# Mutating a minibinder against a Bartonella Clp ATPase domain

The target is the Clp ATPase C-terminal domain-containing protein from Bartonella washoeensis.

Target sequence: MPEGQTTDQAKNDVMNVVKAAFRPEFLNRIDEIILFQRLQRHDMEAIVDIQIKQLQNLLNERKITLQIEPEVRQFLANKGYDPLYGARPLKRIIQKEIQDPMAEDILFGNIPDETTVKITKQGDRLVFSPITQK

Starting binder: GPEYIDYNYLIIFRDDDGEPDYLLARVRLPKEGTNEADALAILLKRLVADGIIDPDDTRSFELYFSSDGVEYRPVDVAAYRN

A model of the two together, with the target as the first chain:
């Protein structure tokens, strides 16, 4: 399959099929086909899970596995959600509360490669506990 | 009978200040004769038209798909690049 050209042609063909398959009322009401949803507090768990998976992927090269306690997921969801700004704070919160402290611990040898790191909540702080594998 | 199916997407993009922002979208299509690729094409066209994403720089955003609105998987949008 030729790269680029086939993909662009496939996109155009799909849109042509969509236009042909739907009555004009559907096409003129594209807002009714696509509904953008306001981010709610209950949506934060999925977003936190995505961000944690991204962090896990970054750590996979070192074979470091994260174990995140439920209280930590709630902590991230609560700190990462703002009624005015939605989930915009979440990535910065994860950077400051998890990525930066773990990066320091990795650099100083406190978290070796091939380590499971348990993340727990103690008060308003996160605690990183390397667990020796059996 | 004629039924509809929802394709749920999470879009992670950068706002005008370069900060990450998040958008949830549901694309509702007839169950017969449509699929996830149709939903994705419709969503991408709308995101481009709204100025949320740049069609020439697919690395500036991330898309995730969910059939149930709970579990999301990444979508490889590089296949739609020129």

All the structures and effects described here are computed predictions, not measurements.

## I to S at position 12, Y to D at position 80

The binder's I12, on its first strand, grazes the target's I50 and Q51, while Y80, in a loop, makes no lasting contact. Does binding go down with serine and aspartate there? No, it is predicted to stay level.

Neither new residue holds on to the target, and the binder's Y72 loses contact with the target's I50. These contacts seem to contribute little. The starting binder remains the parent sequence.

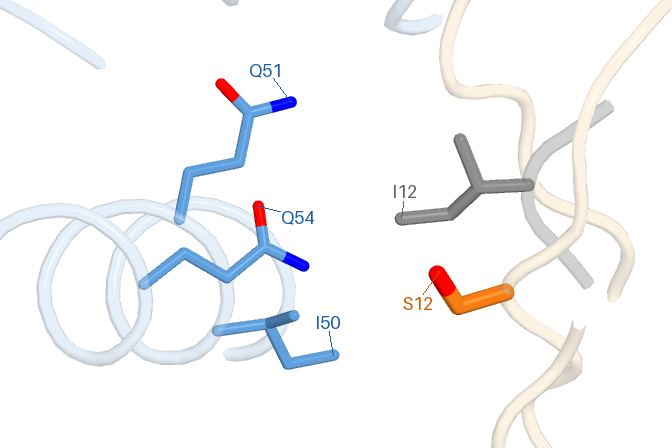
I to S at position 12 near the target's I50, Q51 and Q54, with the old side chain gray, the new one orange and target residues blue. The close-ups each come from a single predicted structure, whose polar contacts are dashed; the text follows the consensus of the predictions, so the two can differ.

## Y to F at position 64

Y64, on the binder's third strand, rests against the target's I50 and hydrogen bonds to its Q54. Does phenylalanine bind better? No, predicted binding is about the same.

The ring still meets I50, so the hydrogen bond lost with the hydroxyl looks dispensable. The parent sequence stays.

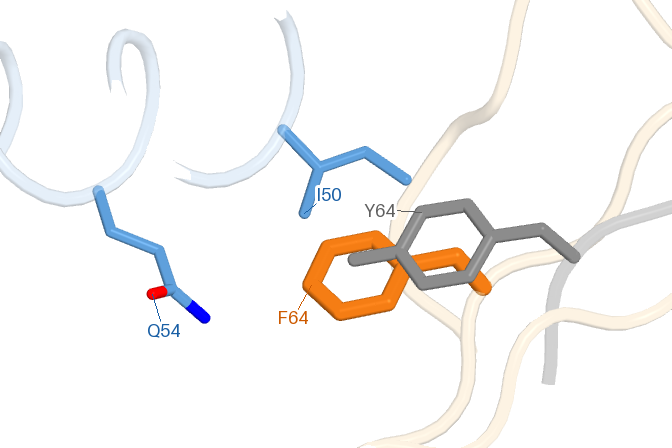
Y to F at position 64, with the target's I50 and Q54.

## P to E at position 20, V to K at position 70

P20, on the binder's second strand, leans on the target's K91, and V70, in a loop, brushes the target's A46. If we mutate both, do we lose affinity? No, we are predicted to gain it.

E20 lightly touches the target's Q51, R88 and K91, while K70 still only brushes A46. A negative charge plausibly suits that basic patch, though neither mutation is tested alone. Both enter the parent sequence.

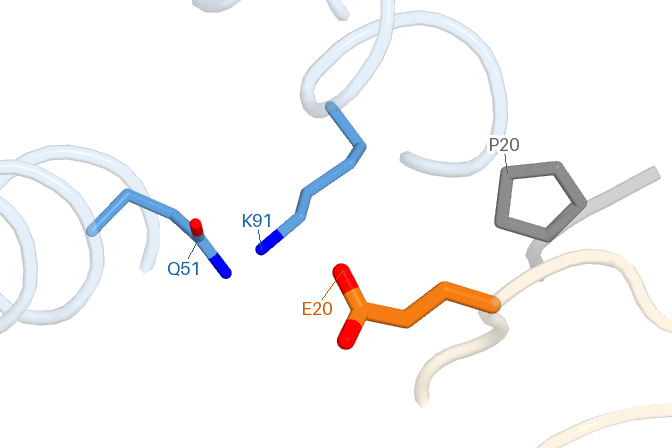
P to E at position 20, with the target's Q51 and K91.

## L to F at position 43

L43, in the binder's helix, sits against the target's F36. Does binding survive a bulkier side chain intact? Yes, it is predicted to hold steady.

F43 reaches the target's I34 as well as F36, but the binder shifts and its R46 loses F36. The gains and losses may cancel, and the mutation is not kept.

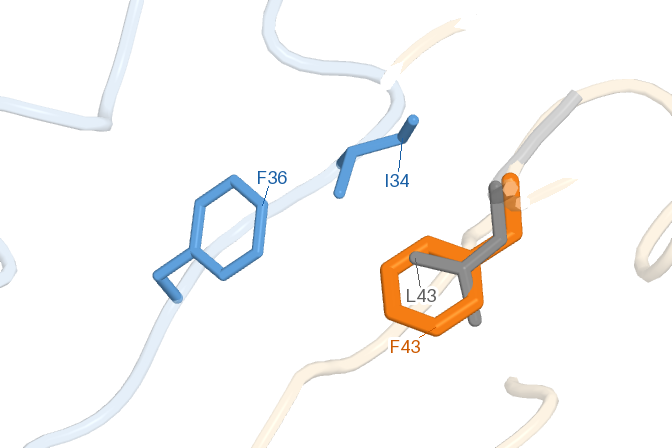
L to F at position 43 by the target's I34 and F36, with the old binder overlaid on the new pose.

## R to V at position 26, A to P at position 49

R26, on the binder's second strand, lies against the target's L35 and shares a backbone hydrogen bond with it. A49, in the helix, has no stable contact. Does this candidate enhance binding? No, predicted binding is essentially unaltered.

The pose shifts and P49 stays clear of the target. V26 gives up the packing but keeps the backbone bond, which probably matters more. Neither mutation is kept.

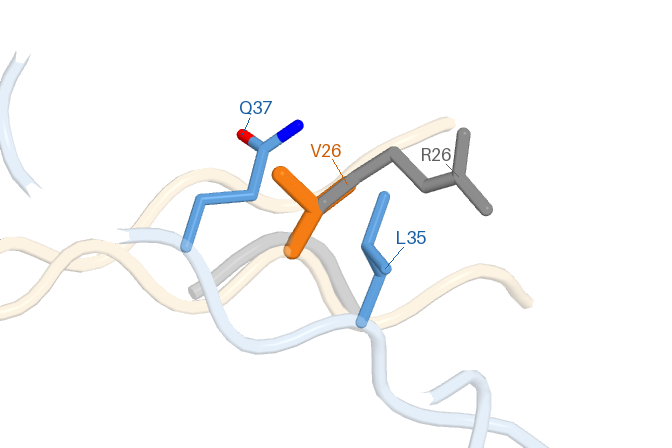
R to V at position 26 by the target's L35 and Q37, with the old binder overlaid on the new pose.

## D to E at position 21, R to K at position 46

The binder's D21, on the second strand, touches the target's R88, and its helical R46 lies across the target's I34 and F36. Does binding drop after these swaps? No, it is expected to stay level.

E21 forms a salt bridge with R88, and K46 covers the same hydrophobic residues. Both swaps preserve charge, which may explain the tolerance. The parent sequence is unchanged.

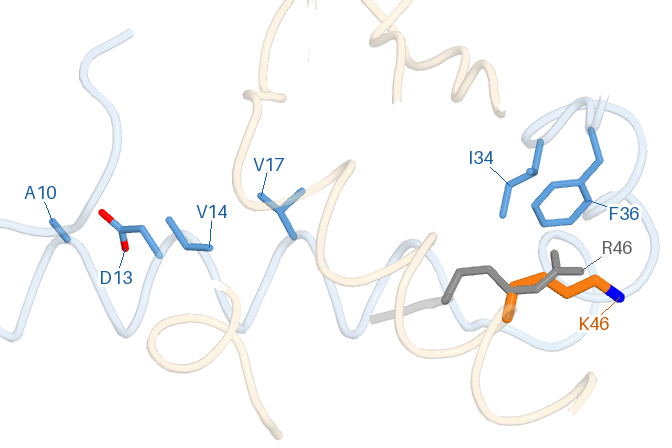
R to K at position 46, with target residues including I34 and F36.

## Y to F at position 64

In the current parent sequence, Y64 still contacts the target's I50 and hydrogen bonds to its Q54. Does removing the hydroxyl help here? No, computed binding is about the same.

F64 keeps only I50, again suggesting that the bond to Q54 adds little. Tyrosine stays.

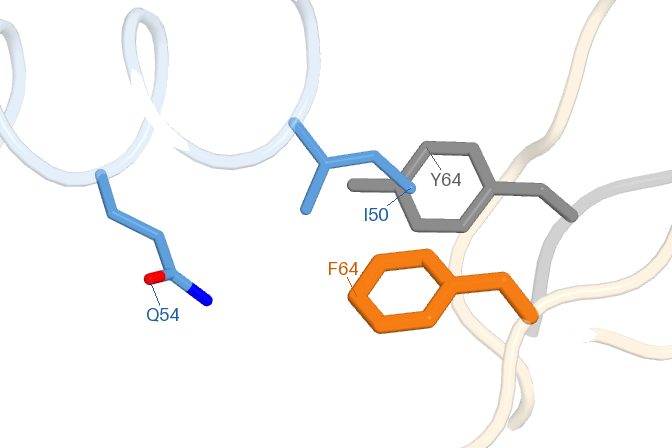
Y to F at position 64, beside the target's I50 and Q54.

## Y to V at position 22

The binder's Y22, on the second strand, nestles among the target's L39, I47 and A87 and hydrogen bonds to its Q51. If we put valine there, do we lose affinity? Yes, predicted affinity falls.

V22 retains I47 and A87 but loses L39 and Q51, and the binder's L10 comes off I47. Valine is probably too short to fill the site, and new polar contacts from the binder's E20 and D21 do not compensate. Y22 stays.

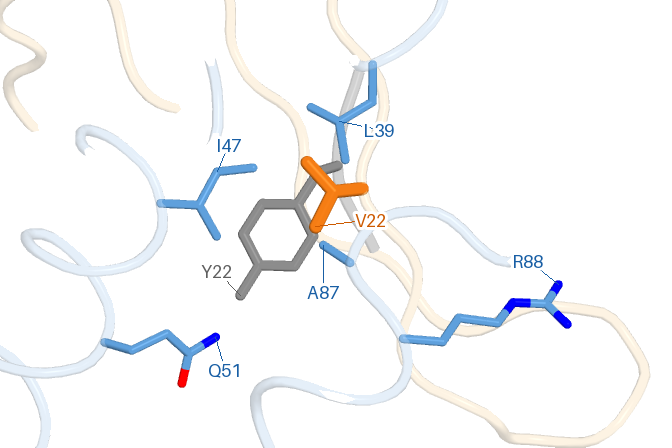
Y to V at position 22, among the target's L39, I47, Q51, A87 and R88.

## Y to V at position 22, R to K at position 26

This candidate replaces both Y22, with its contacts to the target's L39, I47, Q51 and A87, and R26, which pairs with the target's L35. Does binding come through intact? No, it is predicted to weaken sharply.

V22 again reaches only I47 and A87, and K26 keeps the backbone bond without the packing. The drop exceeds that of V22 alone, yet V26 loses the same packing without apparent cost, so the contacts leave the difference unexplained. Neither mutation is kept.

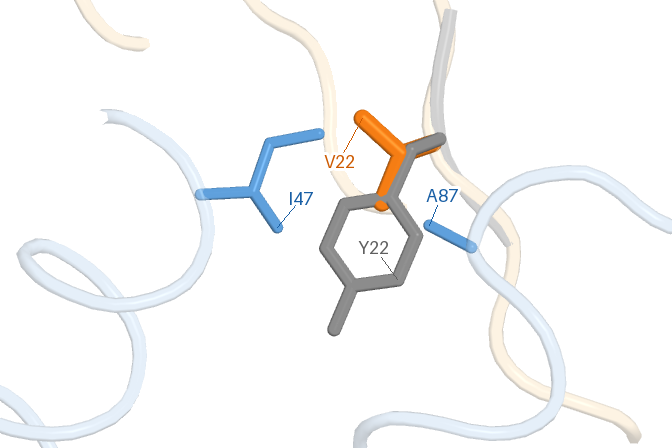
Y to V at position 22 by the target's I47 and A87, with the old binder overlaid on the new pose.

## R to N at position 26, D to E at position 38

R26 meets the target's L35 through both backbone and side chain, while the helical D38 has no lasting contact in this parent sequence. Is binding enhanced by the pair? No, modelled binding is essentially unaltered.

N26 preserves just the backbone bond, and E38 skims the target's A21. The strand pairing apparently does not need arginine. The parent sequence stands.

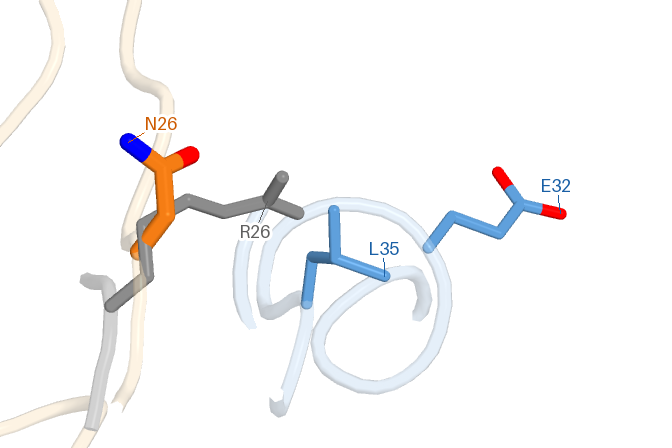
R to N at position 26, with the target's E32 and L35.

## L to E at position 10, K to R at position 45

L10, on the binder's first strand, touches the target's I47. K45, in the helix, makes no consistent contact here. Does binding go down after these mutations? Yes, it is predicted to fall steeply.

The candidate cannot be placed on the target with confidence, so its contacts are unknown. A charge beside the hydrophobic I47 is the likelier culprit, but the mutations are not separated. Both are dropped.

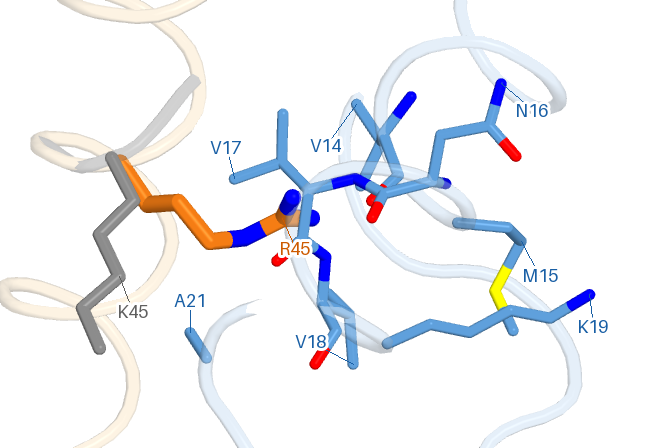
K to R at position 45, with the variant overlaid on the earlier pose near the target's V14, M15 and V18.

## L to P at position 24

L24, on the binder's second strand, shares a backbone hydrogen bond with the target's Q37 and contacts its L39 and D43. Does proline make the binder bind better? Yes, predicted binding goes up.

P24 keeps the backbone bond, presumably through its carbonyl since proline has no amide hydrogen, and fits against the target's Q37, R38 and L39. The pose shifts: the binder's D21 gains a salt bridge to the target's R88, while its L10 leaves the target's I47 and its E62 and Y64 release the target's Q54. The rigid ring may hold the strand in a shape that suits this target loop. P24 joins the parent sequence.

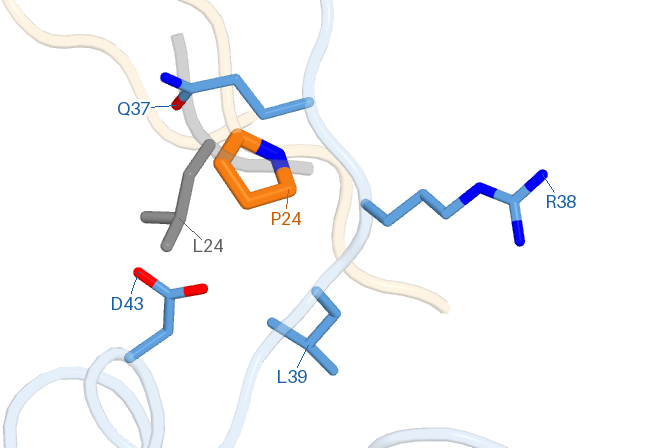
L to P at position 24, with the target's Q37, R38, L39 and D43.

## Y to F at position 64

Y64 now touches only the target's I50. If we switch to phenylalanine, do we lose affinity? No, predicted affinity is kept.

F64 stays on I50 as the pose shifts, and the binder's R14 moves away from the like-charged K91 of the target. With no hydrogen bond left to lose, the rings seem interchangeable. The parent sequence keeps tyrosine.

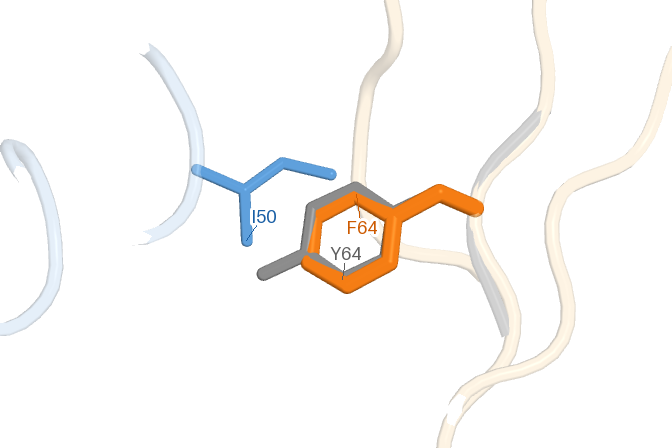
Y to F at position 64 by the target's I50, with the old binder overlaid on the new pose.

## Y to R at position 4, R to S at position 28

Y4, on the binder's first strand, has no stable contact, while R28, on the second, forms a backbone hydrogen bond with the target's I33. Does binding survive both mutations? Yes, it is predicted to remain intact.

R4 grazes I33 and S28 keeps the bond, although the binder shifts and its R26 no longer packs against the target's L35. A backbone bond presumably asks little of the side chain. Neither mutation is adopted.

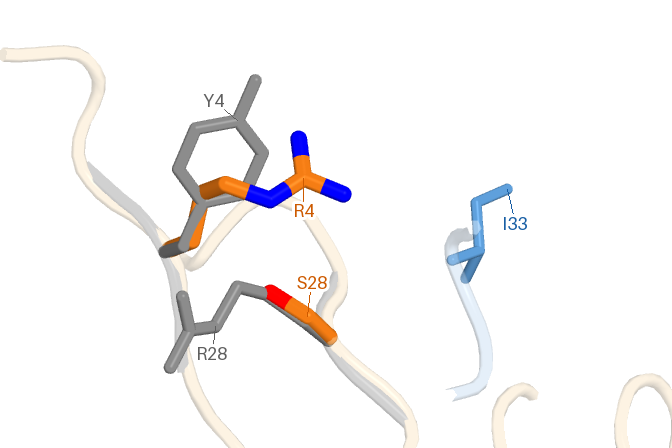
R to S at position 28 and Y to R at position 4 by the target's I33, with the old binder overlaid on the new pose.

## R to L at position 28, Y to N at position 72

R28 pairs with the backbone of the target's I33, and the binder's loop residue Y72 rests on the target's A46. Does this candidate enhance binding? No, predicted binding is greatly diminished.

L28 keeps the backbone bond and N72 touches the target's A46 and I50, but the pose shifts and the binder's P24 loses the target's R38. A small polar residue may cover that hydrophobic surface poorly, though leucine could also be responsible. Both are discarded.

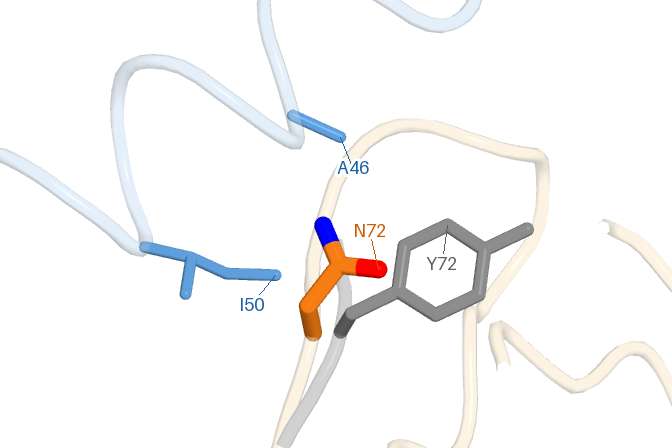
Y to N at position 72 by the target's A46 and I50, with the old binder overlaid on the new pose.

## R to A at position 28, L to A at position 43

R28 bonds to the backbone of the target's I33, and L43 sits on the target's F36. Does binding go down with alanine at both? Yes, it is predicted to.

A28 retains its bond, but A43 loses F36 and hardly reaches the target's I34. In the shifted pose, the binder's A25 and V27 take over I34 from its I42. Since serine is tolerated at 28, lost bulk at 43 is the likelier cause, though it is not isolated. The parent sequence stays.

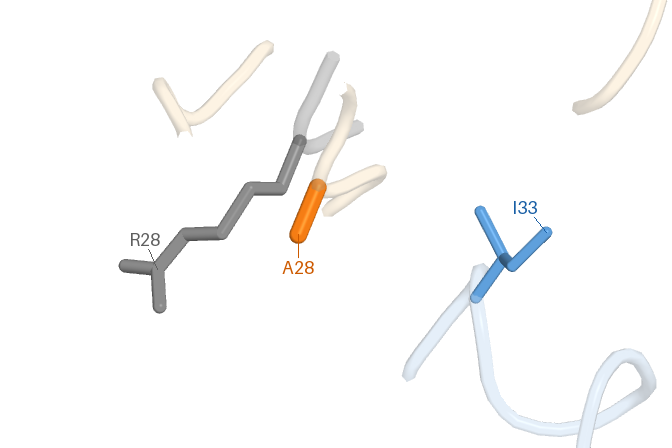
R to A at position 28, with the target's I33.

## I to F at position 42

I42, in the binder's helix, contacts the target's I34. Does phenylalanine improve binding? No, predicted binding stays about the same.

The pose shifts, F42 settles on the target's L27, and the binder's V27 picks up I34. This looks like an even trade of hydrophobic contacts, and it is not kept.

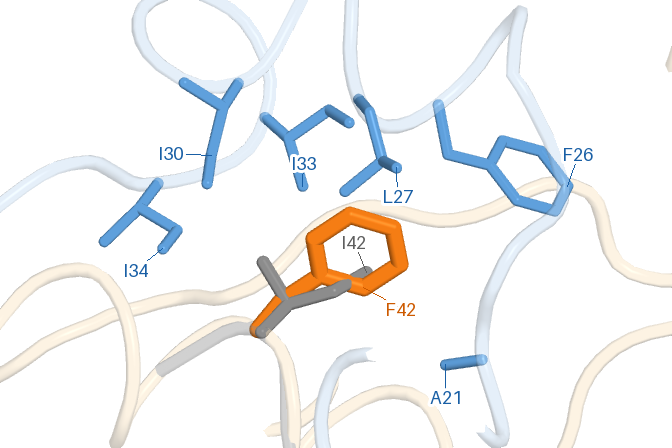
I to F at position 42 near the target's L27 and I34, with the old binder overlaid on the new pose.

## I to L at position 42, Y to H at position 64

The binder's I42 and Y64 lie against the target's I34 and I50, respectively. If we mutate both, do we lose affinity? No, it is expected to hold.

H64 keeps its ring on I50, while L42 only brushes I34. As the pose shifts, the binder's Y22 loses the target's L39, but its V27 covers I34 and its R26 bonds to the backbone of the target's E32, perhaps compensating. The parent sequence is unchanged.

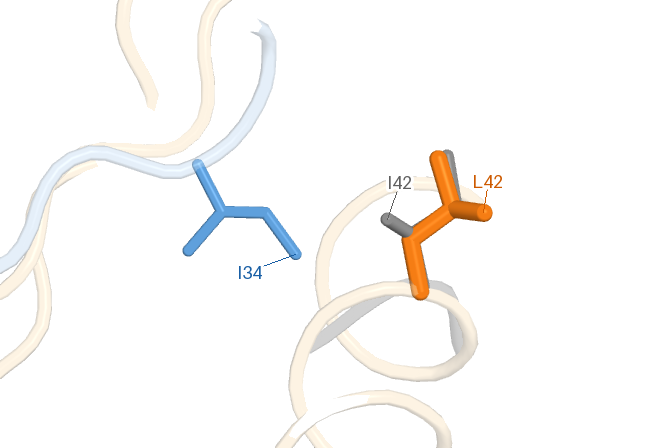
I to L at position 42 by the target's I34, with the old binder overlaid on the new pose.

## R to I at position 26

R26 lies along the target's L35 and bonds to its backbone. Does binding survive isoleucine intact? Yes, predicted binding holds.

I26 keeps the bond and leans on the target's Q37 instead, again suggesting that the backbone does most of the work. The mutation is not kept.

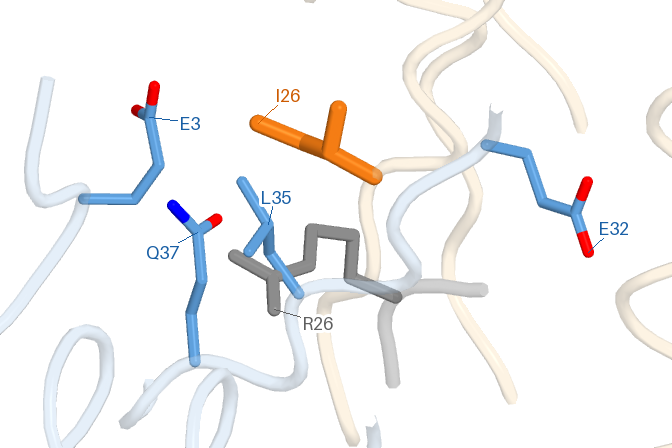
R to I at position 26, with target residues including L35 and Q37.

## What this target wants from a binder

The best design carries P to E at position 20, L to P at position 24 and V to K at position 70. It is predicted to bind better than the starting binder, with a confidently modelled interface.

Final sequence: GPEYIDYNYLIIFRDDDGEEDYLPARVRLPKEGTNEADALAILLKRLVADGIIDPDDTRSFELYFSSDGKEYRPVDVAAYRN

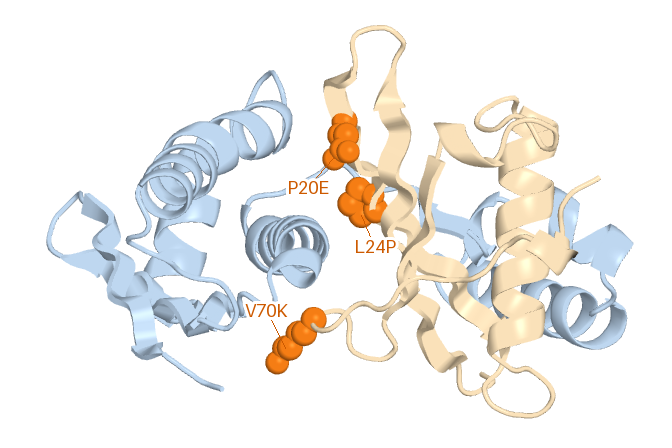
The final complex, with the target pale blue, the binder pale orange and the mutated side chains as orange spheres.

The predictions favor a binder strand whose positions 24, 26 and 28 pair with the backbone of the target's Q37, L35 and I33. Proline is preferred over leucine at 24. Position 26 accepts valine, asparagine or isoleucine, and 28 accepts serine.

They also favor tyrosine at binder position 22, spanning the target's L39, I47, A87 and Q51. The target's I34 and F36 are covered by the binder's L23, A25, I42, L43, R46 and L47, with large hydrophobic residues working at 42 and 43. In the final model, the binder's acidic D15 and D21 pair with the target's R88, and its E20 with the target's K91. At binder position 64, each ring tried serves against the target's I50, with no need for a bond to Q54.

The predictions argue against shrinking the binder's Y22 to valine, especially alongside lysine at 26. They also warn against glutamate at 10, alanine at 43 and asparagine at 72, although each of those is seen only with a second mutation.